Fitting a nanobody to an Xre family regulator

How can a binder cover a helical surface where greasy side chains lie among charged ones? Burying the former is favorable, but taking water from the latter is costly unless they find new partners. This is the problem posed by an Xre family transcriptional regulator from Monoglobus pectinilyticus.

Target sequence: MINKNNQQIIKTVLSEILLSKRKEYKLTQEAMAHKCHITCRSYVNLENAVSIPSTPTFINILIICDIDPGEFIKKLKNAGDYT

Starting nanobody: QVQLVESGGGLVQAGGSLKVSCAASGRTFRPYIMAWFRQAPGKEREFVSGIRLIGLAEYADSVKGRFTISRDNTKNTVSLQMDSLKPEDTAVYYCAATNNAGIRDYRPEDFYYWGQGTQVTVSS

Predicted complex (target, then binder):
């Protein structure tokens, strides 16, 4: 069951995955934002766990950055307390 | 109130191995970043290793390839496996934690919670 604390865990897990992908691609935050078709400020907010993307933006990020949705869910379960 | 408790320090000969562990108290507290710092006599506290919530690890250059950090989110613990120990690794090792996901430089002032430290002594 997802509770109110899980929103911050979602932000944090996504931010860490994006950081890992940006390091893998060897890109600046500006270049990563361009790759994801969002503003640099929006990307920085995502990578700092400040914001949650809209569903369309999130889906685009998964596709563009080759992020397995199943792997994302596994990381959420490991980071949160889901029952 | 968050409490961090280190364990596993001790005396070991050069070339040996030692594992230090740190437990964070409270089921509602899961640190986003956990790290190890160390302080030798007469020196400033320095970064050793850090690990993010999903397991992304960072290491100071002086310990890369010899130390391995890991975390167990179900137990809220972080461990540092220290191999090929050198006398220069002698220090008090401090566990630290923060929920500031935006830090990129592991500076002591960016960590809000600290343990009491555990002594690691490497004899030559």

Every structure here is a model, and every verdict on binding is a forecast from its interface, not a measurement. Numbering is sequential along each chain rather than by an antibody scheme. All substitutions are in the nanobody, and each mutant is built on and compared with the current lead, initially the starting design.

What does R52Q do in CDR2, where the arginine lies against target E16 and L19?

Prediction: Computed binding goes down, and the starting design stays. The mutant cannot be placed reliably on the target. Glutamine may lack the reach, or the positive charge, that suits a position beside acidic E16.

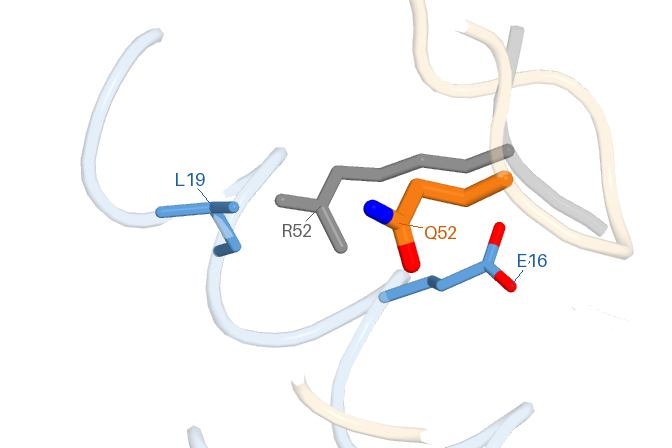
R52Q near target E16 and L19, with the old side chain gray, the new one orange and target residues blue. Each close-up shows one of several predicted models, with close polar atoms joined by dashes; the text follows the consensus of the predictions, so the two can differ.

What about L53Y? This CDR2 leucine touches target T12 and A79, and its backbone hydrogen-bonds to E16.

Prediction: The modelled interface improves, making this the current lead. Tyrosine keeps the backbone bond and meets target V13 and A79. The nanobody shifts: its P31 gains target I9 and T12, while its R30 leaves A79 and its Y32 leaves Q8. A ring may cover this nonpolar patch more fully.

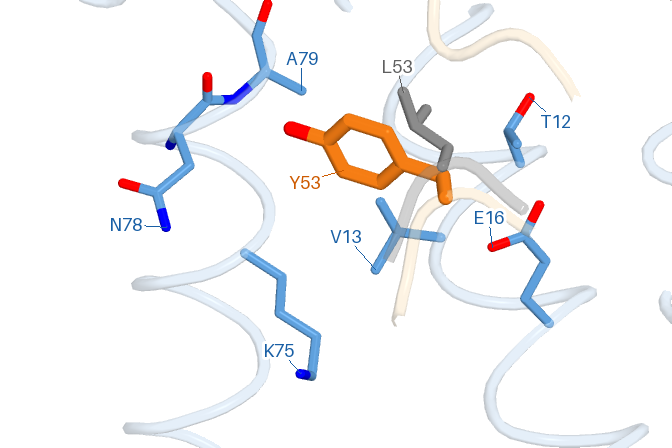
L53Y with target T12, V13, E16 and A79.

How do Y53N, G102S and R104M fare together? Y53 covers target V13 and A79. In CDR3, G102 grazes target N48, while R104 makes a salt bridge with E47 and hydrogen bonds to its backbone and to N48.

Prediction: Predicted binding is greatly reduced, with no dependable binding geometry. Losing the ring or the arginine's polar bonds could explain this, but the effects cannot be separated.

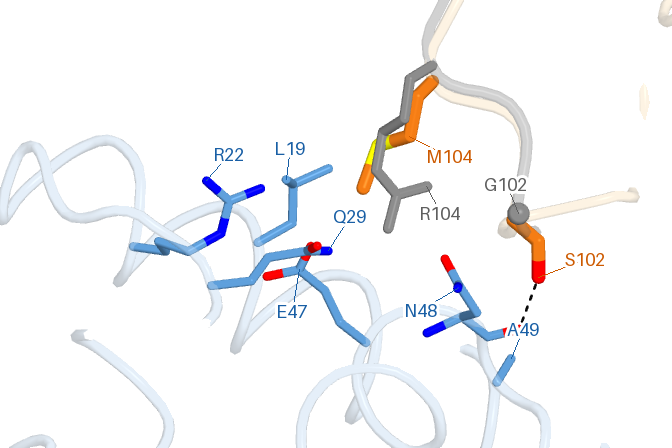
R104M and G102S near target L19, R22, E47 and N48.

What follows from P31I, I33Y and I54F? In CDR1, P31 touches target I9 and T12, and I33 has no lasting contact. In CDR2, I54 sits among target V13, E16, I17 and K75.

Prediction: This mutant is a poorer predicted binder, and its placement is uncertain. A rigid ring might crowd the space at 54, though either other substitution could be responsible.

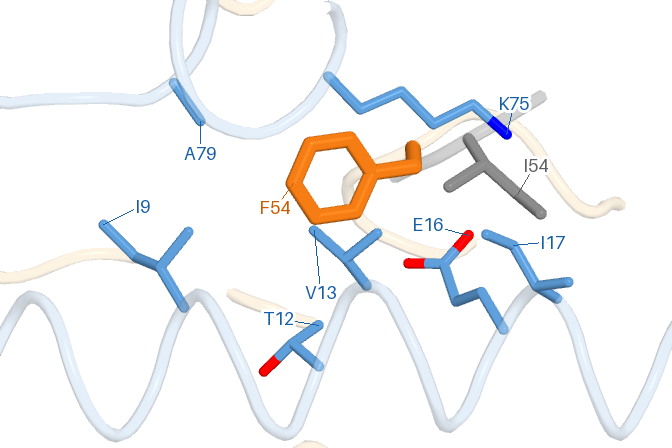
I54F among target V13, E16, I17 and K75.

And I54Y with G102H and R104N? These replace the isoleucine beside target V13 and I17, the glycine near N48 and the arginine paired with E47.

Prediction: Computed binding drops steeply, and no trustworthy complex emerges. Asparagine cannot form a salt bridge, and tyrosine may be too bulky at 54, but no single cause is established.

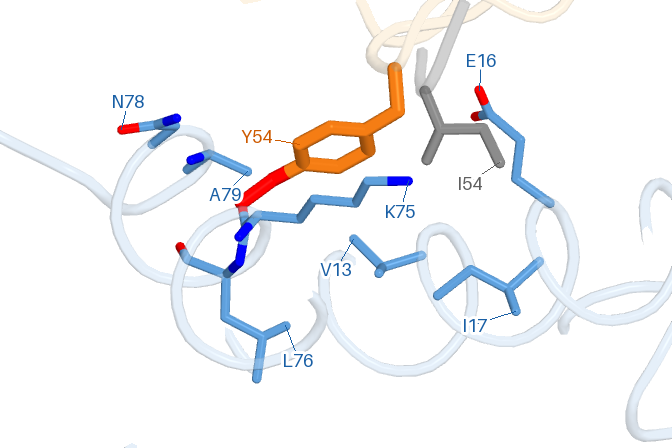
I54Y among target V13, E16, I17 and K75.

What happens with A101Y, at a CDR3 alanine that only brushes target E47, N48 and A49?

Prediction: Predicted binding is essentially unchanged, so the substitution is not kept. Tyrosine reaches target Q8, T12 and A49, and nanobody L56 gains contact with E16. The added contacts do not explain the flat result.

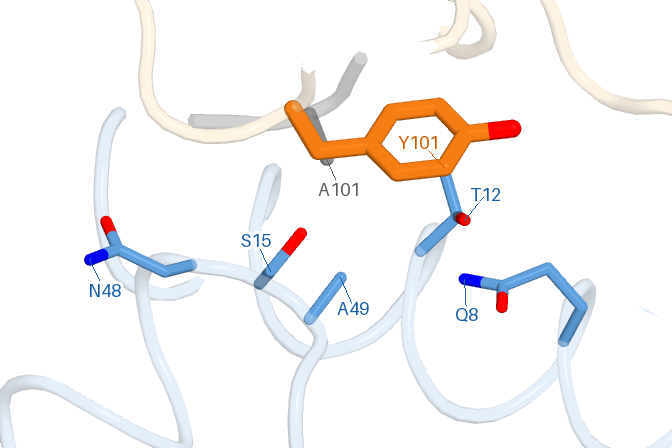
A101Y with target Q8, T12, N48 and A49.

What is the effect of Y53W plus I54F, at neighbors that together touch target V13, E16, I17, K75 and A79?

Prediction: The modelled interface deteriorates badly, leaving the nanobody's position unresolved. Enlarging adjacent side chains may overfill the site and pull their backbone away from target E16.

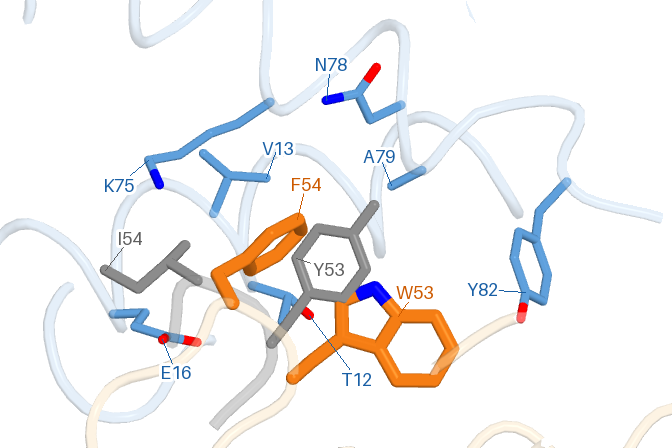
I54F and Y53W near target V13, E16, K75 and A79.

How does Y53F compare, removing just the hydroxyl from the ring against target V13 and A79?

Prediction: It is a better predicted binder and becomes the current lead. Phenylalanine retains the old contacts and adds target T12, while nanobody L56 gains E16. The hydroxyl had no evident partner, so removing it probably avoids the cost of stripping away its water.

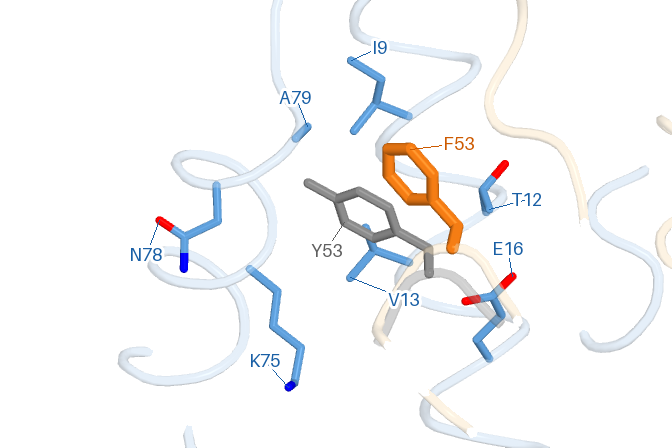
Y53F with target T12, V13, E16 and A79.

What do A101N and R104W bring? A101 now touches target N48. R104 rests against L19 and bonds to E47 and N48, close to the like charge of R22.

Prediction: Computed binding goes down sharply. N101 touches target N48 and A49, and W104 still meets L19 and E47, but the salt bridge and hydrogen bonds vanish. That loss likely outweighs any relief from repulsion by R22, although A101N may contribute.

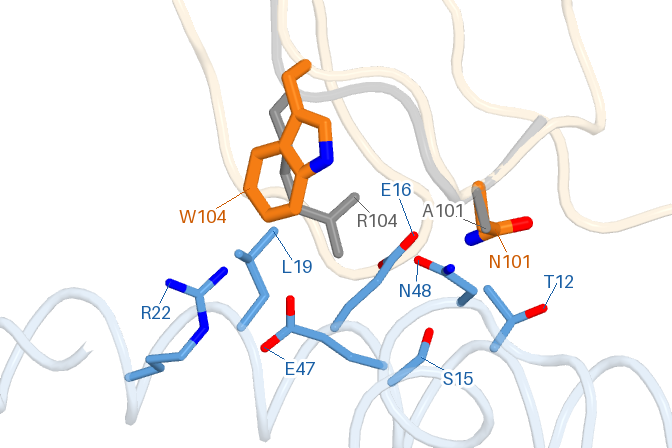
R104W and A101N near target L19, R22, E47 and N48.

What if I54L accompanies A101Y? I54 contacts target V13, E16, I17 and K75, and A101 contacts N48.

Prediction: Predicted binding is improved, and both substitutions enter the current lead. L54 keeps the same neighbors, and Y101 touches target T12, N48 and A49. The backbones of nanobody G55 and L56 now also hydrogen-bond to E16. L56 trades target S20 for L19, F53 loses V13, and R104 loses its bond to the E47 backbone. Since A101Y was neutral earlier, leucine's different branching may help the loop settle around E16, but I54L is not tested alone.

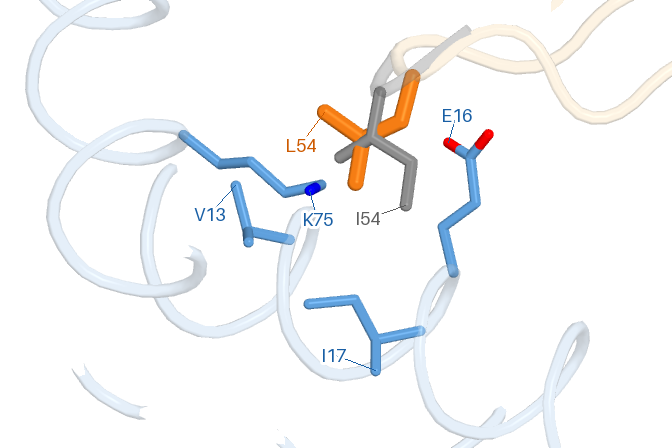
I54L among target V13, E16, I17 and K75.

Does I33V matter, at a CDR1 position without a consistent target contact?

Prediction: Computed binding stays about level, and the current lead stands. Valine makes no lasting contact either, so trimming one carbon probably goes unnoticed by the target.

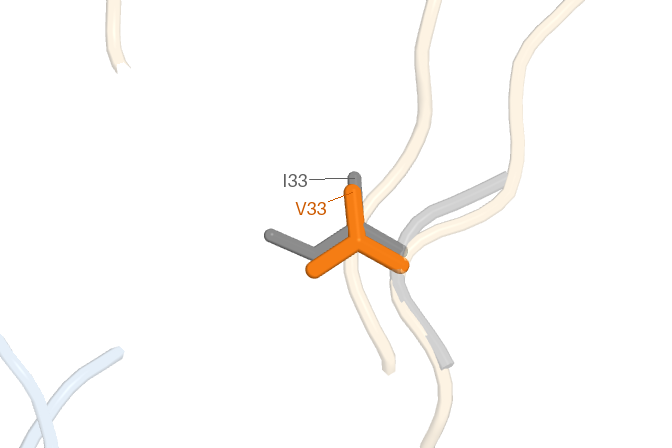
I33V, with no target residue near enough to draw.

What comes of G55D, L56Y and G102K? The G55 and L56 backbones bond to target E16, L56 also touches L19 and K23, and G102 skims N48.

Prediction: This is a much poorer predicted binder, with no reliable docked arrangement. Aspartate could repel E16 or distort a turn that needs glycine's flexibility, though the other substitutions cloud the cause.

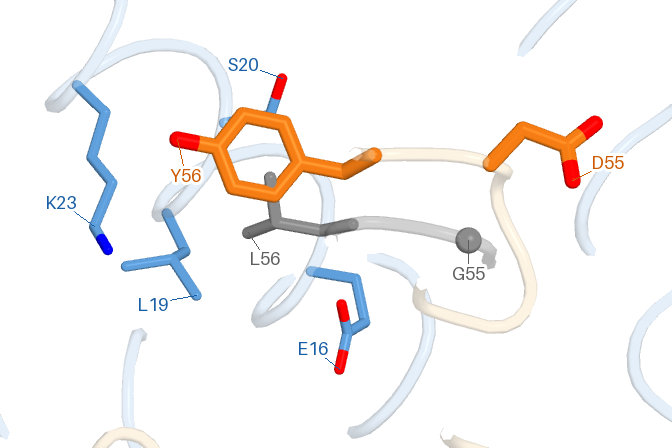
L56Y and G55D near target E16, L19, S20 and K23.

What does L56Y do alone, replacing the leucine against target E16, L19 and K23?

Prediction: The modelled interface deteriorates, though less than with the triple substitution. Tyrosine keeps those contacts and adds target S20, and framework T74 meets target Y82. However, nanobody E58 loses its salt bridge to K23, and R104 no longer nestles against L19 and E47. The ring seems to disturb its neighbors.

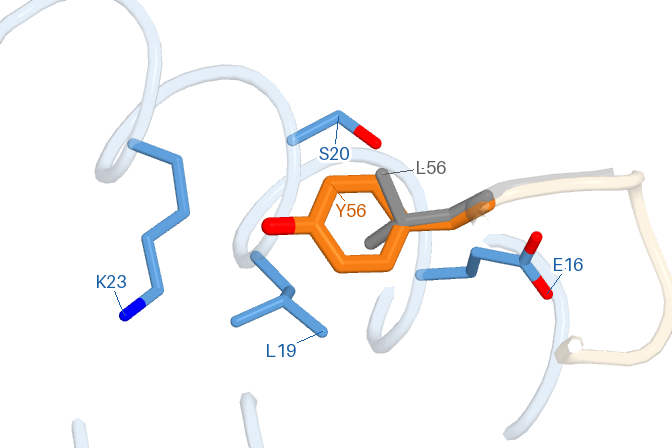
L56Y with target E16, L19, S20 and K23.

How is L54N received, where leucine lies among target V13, E16, I17 and K75?

Prediction: Predicted binding falls heavily, and the model cannot settle on a placement. Asparagine is similar to leucine in shape but polar, which suggests that this recess needs a hydrophobic occupant.

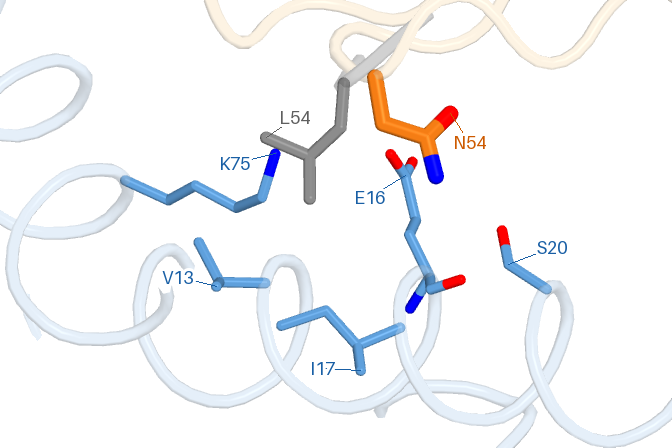
L54N among target V13, E16, I17 and K75.

What about P31L, I33V and E58D together? P31 touches target T12, I33 has no regular partner, and E58 in CDR2 pairs with K23.

Prediction: Computed binding goes up, and the current lead takes all three. L31 spans target I9, T12 and T83, D58 keeps the salt bridge, and V33 has no steady contact. Nanobody R30 now lies against target Y82 and bonds to its backbone. I33V was neutral alone, so leucine's wider reach is a plausible cause, but E58D may share the credit.

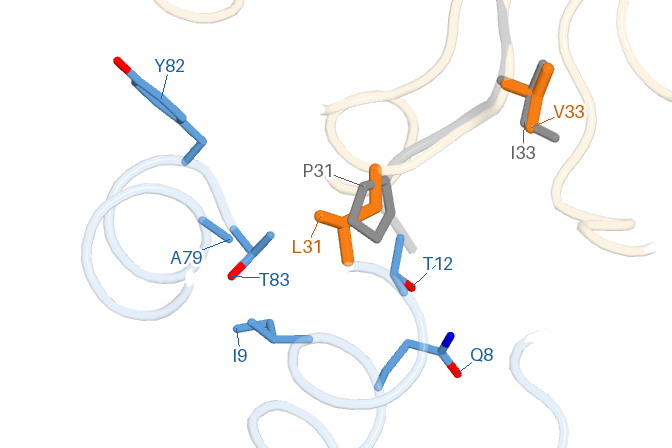
P31L and I33V, with target I9, T12, Y82 and T83.

What does L31F change, at the leucine spanning target I9, T12 and T83?

Prediction: Predicted binding is reduced, so leucine stays. Phenylalanine keeps I9 and T12 but loses T83, perhaps because a flat ring fits this spot less closely.

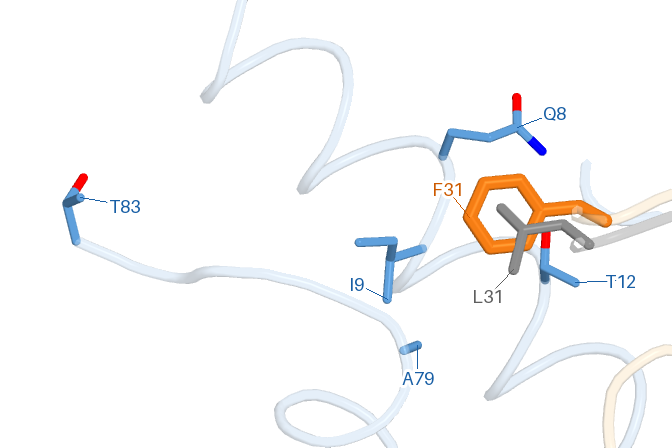
L31F near target I9, T12 and T83.

The best design overall carries P31L, I33V, L53F, I54L, E58D and A101Y. It is a far better predicted binder than the start, and its interface is modelled with confidence.

Final nanobody: QVQLVESGGGLVQAGGSLKVSCAASGRTFRLYVMAWFRQAPGKEREFVSGIRFLGLADYADSVKGRFTISRDNTKNTVSLQMDSLKPEDTAVYYCAATNNYGIRDYRPEDFYYWGQGTQVTVSS

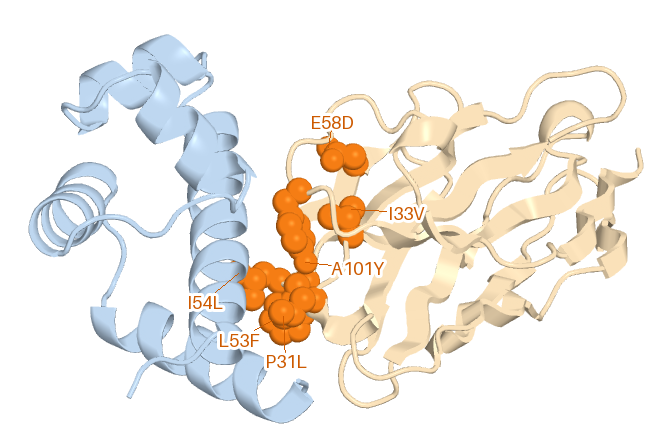
The final complex, with the target pale blue, the nanobody pale orange and side chains differing from the start as orange spheres.

For this target, the predictions favor a CDR2 loop whose backbone, from 53 to 56, hydrogen-bonds to target E16. Around that anchor they favor phenylalanine at 53 against target A79 and Y82, leucine at 54 beside I17 and K75, and leucines at 56 and 31 against L19 and I9 respectively. Charged partners complete the modelled interface: nanobody R52 beside target E16, an acid at 58 for K23, and R104 for E47 and N48. Tyrosine at 101 is accommodated, and 33 accepts isoleucine or valine.

The predictions argue against a polar residue at 54, rings at 31 or 56, and glutamine at 52. Rings at 54, replacing G55 or G102, and losing R104 also look unfavorable, though these appear only alongside other substitutions.